# Nanobody mutations against Cmr5

The target is the CRISPR type III-B/RAMP module-associated protein Cmr5 from Thermodesulfobacteriota.

Target sequence: MPNLEQERAAYAWGCVQERDICTTDYVKLSKSAPALVMGNGLMQTLAFFKSKNKDHHNNLNLHIMNWLAQRFLGRQTTDFHQIMNFLHGKDSSVYRLATEETMELLRWIRQFAAAVNDSGE

Starting nanobody, numbered sequentially along the chain: QVQLQESGGGLVQAGGSLRLSCAASGGSGILYVMGWFRQAPGKEREFVAASNRSGRRIYYADSVRGRFTISRDNAKNTVYLEMNSLKPEDTAVYYCAASFLPYRPWESEDNYGFWGQGTQVTVSS

Predicted starting complex, target first:
Amino acid sequence: MPNLEQERAAYAWGCVQERDICTTDYVKLSKSAPALVMGNGLMQTLAFFKSKNKDHHNNLNLHIMNWLAQRFLGRQTTDFHQIMNFLHGKDSSVYRLATEETMELLRWIRQFAAAVNDSGE
Amino acid sequence: QVQLQESGGGLVQAGGSLRLSCAASGGSGILYVMGWFRQAPGKEREFVAASNRSGRRIYYADSVRGRFTISRDNAKNTVYLEMNSLKPEDTAVYYCAASFLPYRPWESEDNYGFWGQGTQVTVSS
């Protein structure tokens, strides 16, 4: 049985395999996303990506939200309202865990997205 | 929420062909995997076929390999199952399934988050 780190890495690898999703703009965003989460907070970062509404913002947002839904809700959803309600309505320990999960996911996405996009020149 | 709608089922004689379609609508998210399962009366639902978004990774159940072809049209969020050389054993309700998860075993029902209501395929004598 793969551990959580292995599952997180496998998910991230799958997220970035297709060029129409993992674009040059997606790679650039994935490099800055950890700082946005740490500096502005998880909910504010998800809301910001939603408001930008460009393909790469939406794709990274969907990748984050889908992972959090699977990890904390046990189901597949990327409904922004449901995810925000989950993050807003939970105590600080759950929010901190969700932030940590997002940071660990972004570490893999950033590395893998750069690797596959650079190779696909 | 993502909703899946199958079409194209019906009655066909053995050796014949059918094409099933399944359109996804509603919700947001990337449907990394779309596929087909089937359930004959009195049997457990079984995996038939699945495809990733590009069509470069495709899996078939052994019982249909070489006779069925799965394909996707991502612009329409639709998956197709071209069924040829049909046998009475192919008689079943065929279910469309989809998943946001790109990495889990595709033969397992547990990996699919969204299901259609099913379409009947009946292959006579």
């Amino acid at each position: 049985m793969p551990n959580l780190e292995q599952e997180r890495a496998a998910y991230a690898w799958g997220c970035v395999q297709e060029r129409d999703i993992c674009t040059t703009d997606y790679v650039k965003l994935s490099k800055s996303a950890p700082a946005l989460v740490m500096g502005n907070g998880l909910m504010q970062t998800l809301a910001f990506f939603k408001s930008k509404n460009k393909d790469h913002h939406n794709n990274l947002n969907l990748h984050i939200m889908n992972w959090l839904a699977q990890r904390f809700l046990g189901r597949q959803t990327t409904d922004f309202h449901q995810i925000m309600n989950f993050l807003h309505g939970k105590d600080s320990s759950v929010y901190r865990l969700a932030t940590e999960e997002t940071m660990e996911l972004l570490r893999w996405i950033r590395q893998f997205a750069a690797a596959v996009n650079d190779s696909g020149e | 929420q993502v909703q899946l709608q199958e079409s194209g089922g019906g009655l066909v004689q053995a050796g014949g062909s059918l094409r099933l379609s399944c359109a996804a609508s509603g919700g947001s998210g990337i449907l990394y995997v779309m596929g087909w399962f089937r359930q004959a009366p009195g049997k457990e639902r079984e995996f038939v076929a699945a495809s990733n978004r590009s069509g470069r990774r495709i899996y078939y159940a052994d019982s249909v390999r070489g006779r069925f072809t799965i394909s996707r049209d991502n612009a329409k969020n639709t998956v197709y199952l071209e069924m040829n050389s049909l046998k009475p054993e192919d008689t079943a309700v065929y279910y469309c399934a989809a998943s946001f998860l790109p990495y889990r075993p595709w033969e397992s029902e547990d990996n699919y988050g969204f299901w259609g209501q099913g379409t009947q395929v009946t292959v006579s004598s």

Nothing here has been measured: all structures and outcomes are computational predictions.

## S28->K and Y32->L

Predicted affinity following S28->K and Y32->L, both in CDR1, turns out lower. The binder's Y32 lies against target C15 and I21 and hydrogen bonds to H63 and the C15 backbone. Leucine cannot make those bonds and only grazes target G14. K28 loses serine's faint contacts with target L62 and T78. Losing the tyrosine is the likelier cause, though the pair doesn't isolate it.

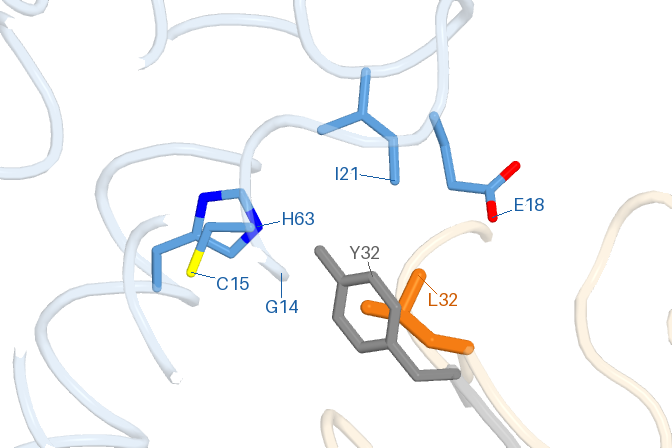
Y32->L near target G14, C15, I21 and H63, with the old side chain gray, the new one orange and target residues blue. These views use one predicted model apiece and draw its polar contacts as dashes; some don't hold up in repeat predictions, and the text doesn't count them.

## I30->H and G113->Y

If I30->H in CDR1 and G113->Y in CDR3 are introduced, the predicted verdict is severe impairment. The mutant cannot be placed reliably on the target. The binder's I30 normally rests against target I21 and L62, a greasy patch that may suit polar histidine poorly. Tyrosine also adds bulk where G113 just brushes target Q76. Either could be responsible.

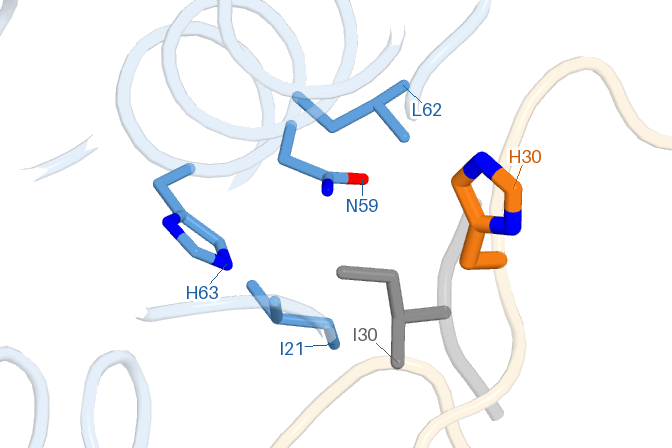
I30->H with target I21, N59, L62 and H63.

## L101->Y

The predicted binding call for L101->Y in CDR3 is a loss. Leucine touches target Q70 and Q76. Tyrosine keeps those contacts, reaches Y11 and N66, and hydrogen bonds to Q70 and the N66 backbone. Elsewhere, though, the binder's R53 loses its salt bridge to target E18 and its contact with I21, while binder F100 loses packing against target Q76. The larger ring seems to gain locally at the expense of the wider fit.

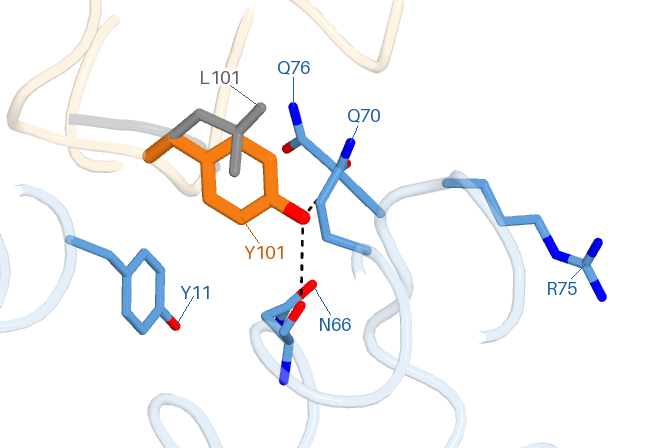
L101->Y among target Y11, N66, Q70, R75 and Q76.

## F114->G

The F114->G mutant is predicted to bind less strongly than the best design so far, still the starting nanobody. This CDR3 phenylalanine leans on target Q76, and glycine leaves nothing to do so. The hydrogen bond from binder S99 to Q76 also goes, as do binder Y32's bond to target C15 and binder R53's bridge to target E18. The ring probably helps seat the loop.

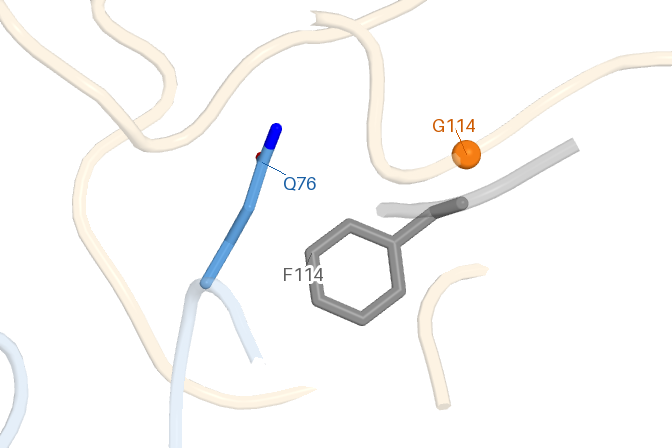
F114->G beside target Q76.

## Y103->K

Modelled affinity after Y103->K in CDR3 comes out lower. The tyrosine covers target A10 and Y11 on a helix, whereas lysine finds no lasting partner. A flexible, charged chain is probably a poor substitute for a flat ring here. Binder N52 gains a hydrogen bond to target E18, but binder R53 loses its salt bridge there.

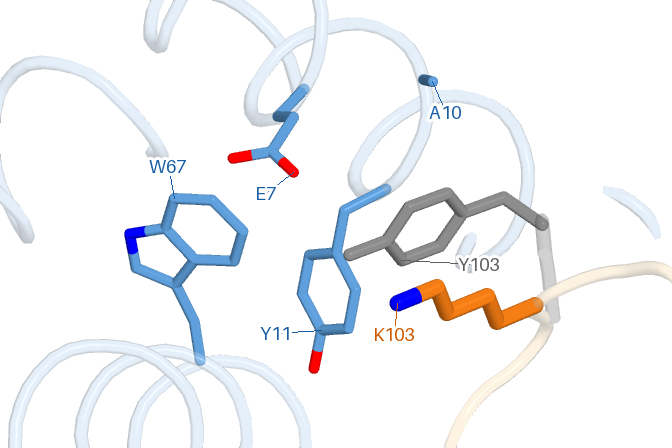
Y103->K with target E7, A10, Y11 and W67.

## S99->L and P102->I

With S99->L and P102->I in CDR3, the predicted verdict is heavy impairment, and no trustworthy binding arrangement emerges. Leucine lacks the hydroxyl that binder S99 uses to hydrogen bond to target Q76. Binder P102 fits against target Y11 and G14, and replacing it removes a restraint on the loop's backbone. Both are plausible causes.

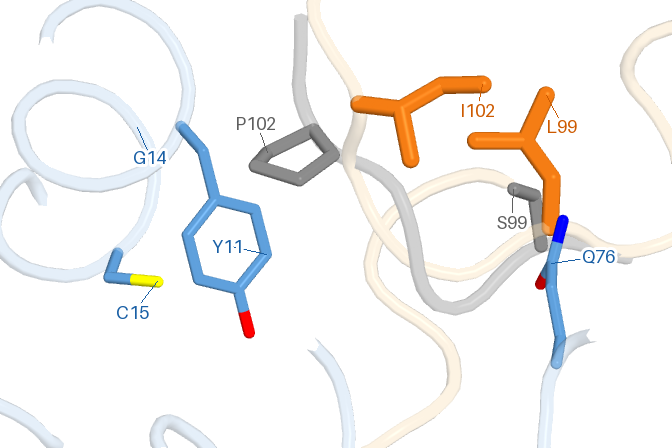
P102->I and S99->L laid onto the earlier design's pose, with target Y11, G14, C15 and Q76.

## L101->A and Y103->F

For L101->A together with Y103->F, the computed call is a loss. Alanine touches target Y11 and N66 in place of Q70 and Q76. F103 keeps target Y11 but leaves A10 for W67, Q70 and Q76, apparently moving into the space leucine vacates. Meanwhile binder Y32 loses its hydrogen bonds to target C15 and H63 and bonds to the G14 backbone instead. Two modest trims thus rearrange contacts as far away as CDR1.

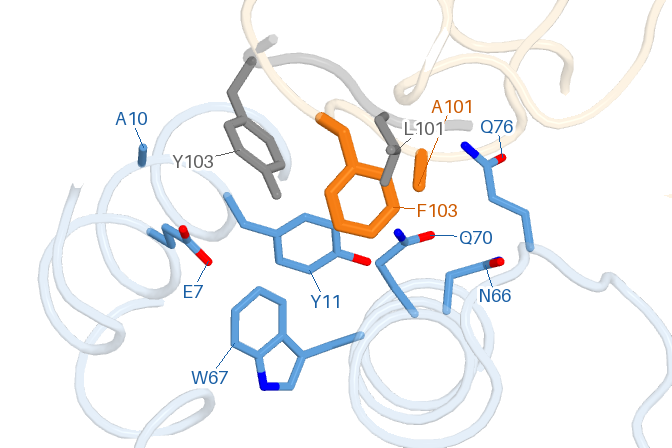
Y103->F and L101->A with target A10, Y11, N66, W67, Q70 and Q76.

## G29->M

The G29->M mutant is expected to bind far less strongly than the best design so far, and its position on the target is uncertain. This CDR1 glycine only skims target L62 and T78. There may be too little room for methionine, or the loop may need a shape that a long side chain disfavors.

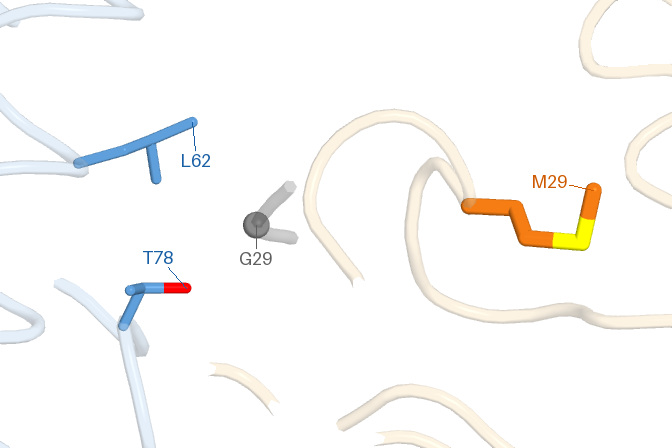
G29->M laid onto the earlier design's pose, near target L62 and T78.

## S99->L and L101->S

Predicted affinity following S99->L and L101->S turns out much lower, with no dependable model of the complex. The binder gives up both the S99 hydroxyl that bonds to target Q76 and the L101 side chain that rests against target Q70 and Q76. Both mutants carrying L99 fare badly, which casts suspicion on it, but each has a second mutation.

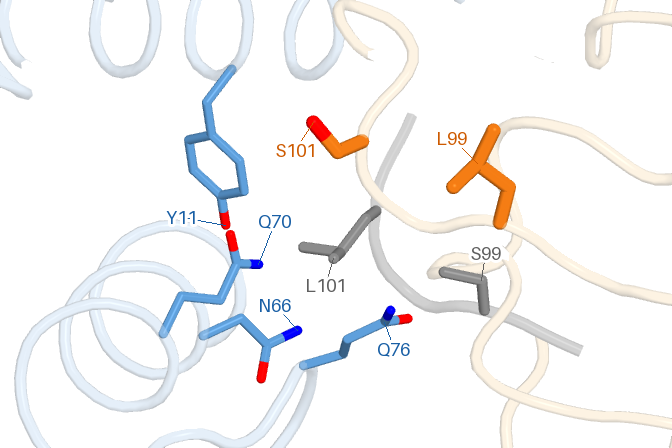
L101->S and S99->L with target Y11, N66, Q70 and Q76.

## F100->L

If F100->L is introduced in CDR3, the predicted verdict is improvement. Leucine touches the same target residues as phenylalanine, N66, Q76, T77 and T78, and keeps the backbone hydrogen bond to Q76. The site evidently doesn't need an aromatic ring. A smaller hydrophobic side chain may settle in more easily, although the unchanged contacts don't explain the gain. This mutant becomes the best design so far.

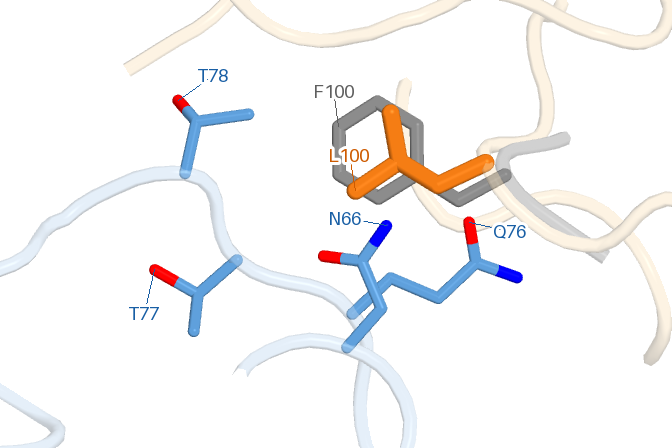
F100->L against target N66, Q76, T77 and T78.

## S28->N and G29->S

On the L100 background, the predicted call for S28->N and G29->S is a gain. Binder S28 just reaches target L62, and asparagine extends that light contact to N58 and T78. S29 skims target L62 and T78 as glycine does. Small polar residues may suit this edge of the interface, but such faint contacts explain little, and neither mutation can be credited alone. Both are carried forward.

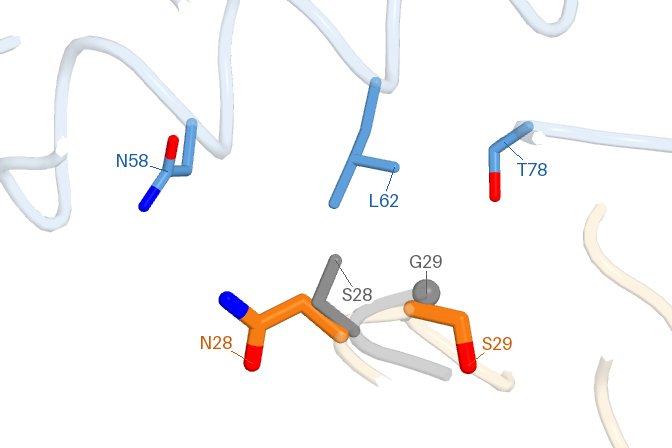
S28->N and G29->S near target N58, L62 and T78.

## G55->E

The G55->E mutant is modelled as binding far less strongly than the best design so far. Neither residue at this CDR2 position makes lasting contact with the target, yet nearby binder R53 loses its salt bridge to target E18. The added negative charge could compete for the arginine or be repelled by target E18 and D20. The loop may also need glycine's backbone freedom.

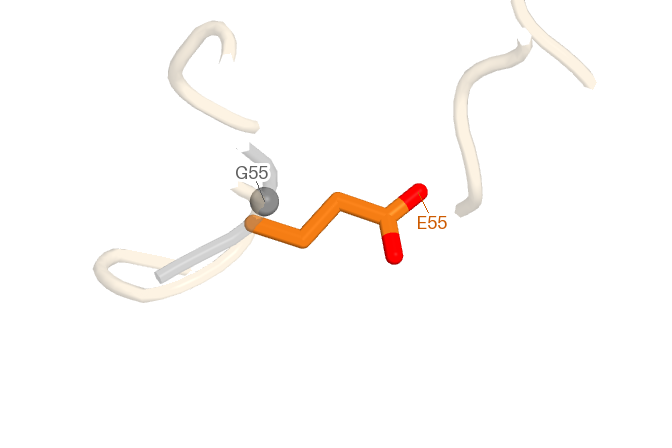
G55->E, with no target residue close enough to be drawn.

## W106->Y

Computed affinity after W106->Y in CDR3 comes out higher. Neither ring has a steady hold on the target, so the effect is presumably indirect, perhaps through how the loop sits. Binder Q1 gains packing against target T77, binder Y32 trades packing with target I21 for H63, and binder L100 favors target T78 over T77. Y106 joins N28, S29 and L100 in the best design so far.

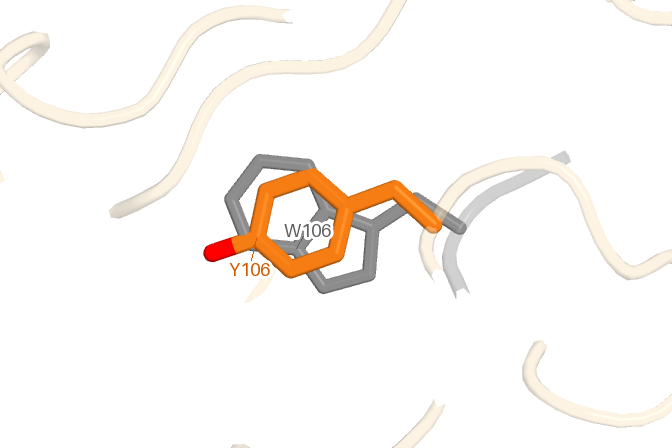
W106->Y, with no target residue near enough to appear.

## S29->L and Y32->V

With S29->L and Y32->V, the predicted verdict is severe impairment. Leucine loses serine's light touch on target L62 and T78. Valine loses the tyrosine's packing and hydrogen bonds with target C15 and H63. Binder Y103 picks up target W13, but binder Q1 lets go of target T77 and the R53 bridge to target E18 breaks. This fits the earlier results with bulk at 29 and an aliphatic residue at 32, without separating the two.

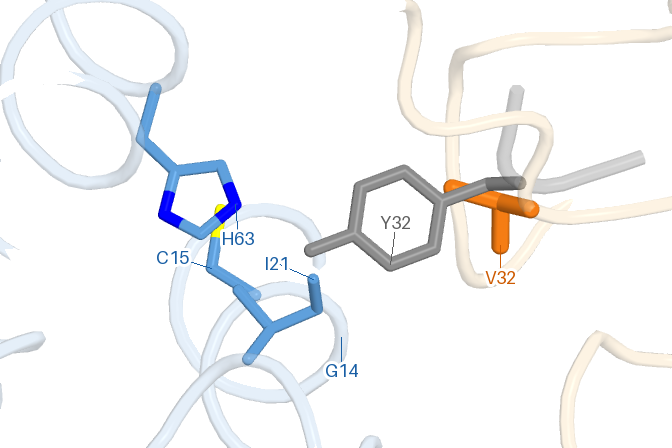
Y32->V with target G14, C15, I21 and H63.

## Y103->R

The predicted call for Y103->R is a large loss. In the best design so far, the tyrosine lies against target E7, A10 and Y11 and hydrogen bonds to E7. Arginine might seem a natural partner for that glutamate, but it only brushes target Q70, and binder R53 again loses target E18. As with lysine, positive charge apparently cannot replace the ring's fit against the helix.

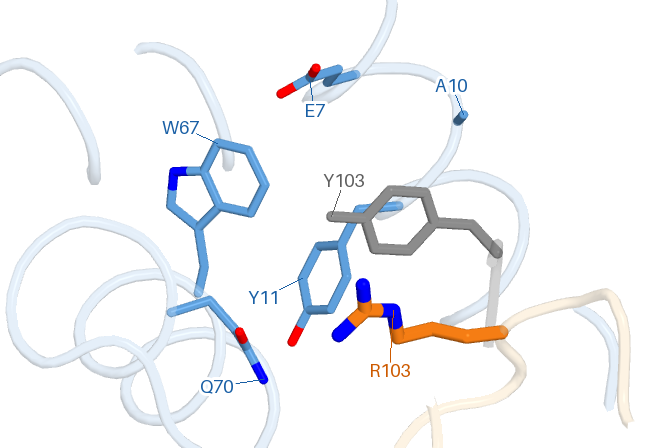
Y103->R among target E7, A10, Y11, W67 and Q70.

## I30->V and S99->N

The mutant with I30->V and S99->N is predicted to bind far less strongly than the best design so far. Binder I30 spans target I21, N59, L62 and H63, while the shorter valine keeps only L62. N99 still hydrogen bonds to target Q76, but the nanobody shifts, separating its Q1 from target T77 and breaking its Y32 bond to target C15. Both mutations look conservative, so exact size probably matters at one or both positions.

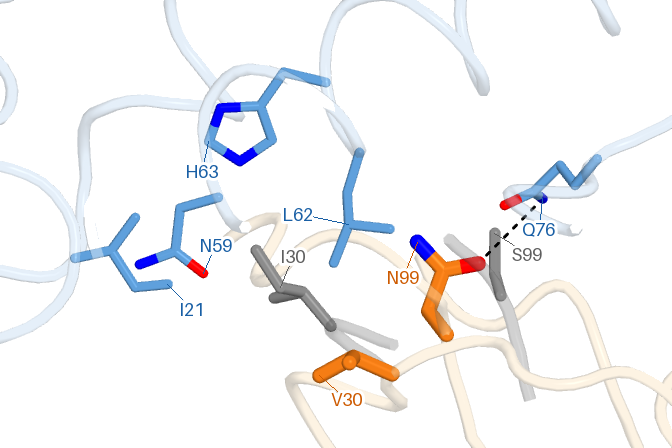
I30->V and S99->N with target I21, N59, L62, H63 and Q76.

## F114->S

Predicted affinity following F114->S turns out lower. The phenylalanine now touches target Q76 and T77, and serine holds neither. New hydrogen bonds from binder S29 to target T78 and from the binder's L100 backbone to target N66 don't make up the difference. Together with the glycine result, this suggests that the position needs a sizeable side chain.

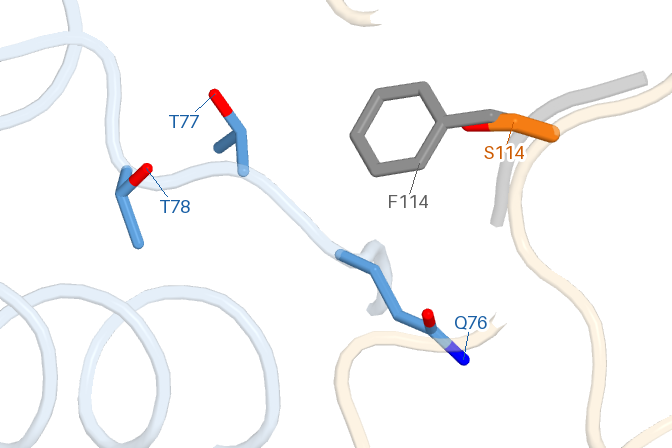
F114->S beside target Q76, T77 and T78.

## The resulting design

The best design overall carries S28->N, G29->S, F100->L and W106->Y. It is predicted to bind far better than the starting nanobody, with a confidently modelled interface.

Final sequence: QVQLQESGGGLVQAGGSLRLSCAASGGNSILYVMGWFRQAPGKEREFVAASNRSGRRIYYADSVRGRFTISRDNAKNTVYLEMNSLKPEDTAVYYCAASLLPYRPYESEDNYGFWGQGTQVTVSS

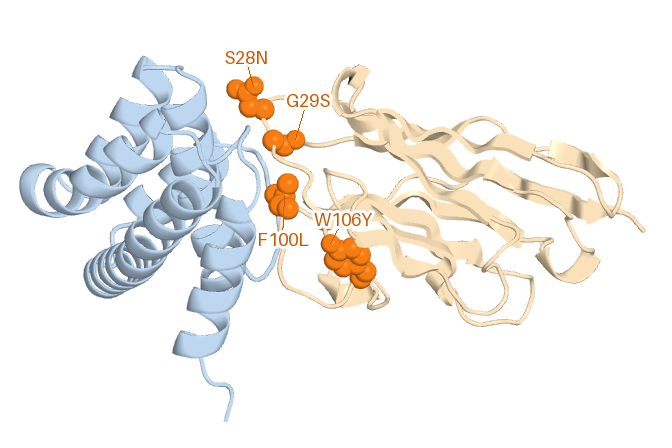
The whole final complex, with the target pale blue, the binder pale orange and side chains that differ from the start as orange spheres.

## What this target wants from a binder

The predictions favor a CDR3 wrapped around target Q76. Binder S99 and the backbones of L100 and N111 hydrogen bond to it, while L100, L101 and F114 surround it with hydrophobic side chains. Leucine does better than phenylalanine at 100 and tyrosine at 101, and shrinking F114 is unfavorable. Binder Q1 and V2 add contacts with target T77 and T78.

Along the target helix from E7 to C15, the models favor keeping binder P102 and Y103, with R104 forming a salt bridge to E7. Neither lysine nor arginine stands in for the ring at 103.

In CDR1, the favored residues are isoleucine at 30, against target I21, N59, L62 and H63, and tyrosine at 32, hydrogen bonding to target C15 and H63. The evidence for these, as for S99 and P102, comes from contacts and paired mutations. Small polar residues suit 28 and 29. In CDR2, binder R53 supplies the positive charge for target E18 and D20, and its bridge to E18 disappears in many of the mutants predicted to bind more weakly.

The predictions argue against bulk at binder position 29, glutamate at 55, and extra local contacts that disturb the rest of the interface. They favor gentle changes that preserve the main contacts, including changes such as W106->Y at positions with no steady target contact of their own.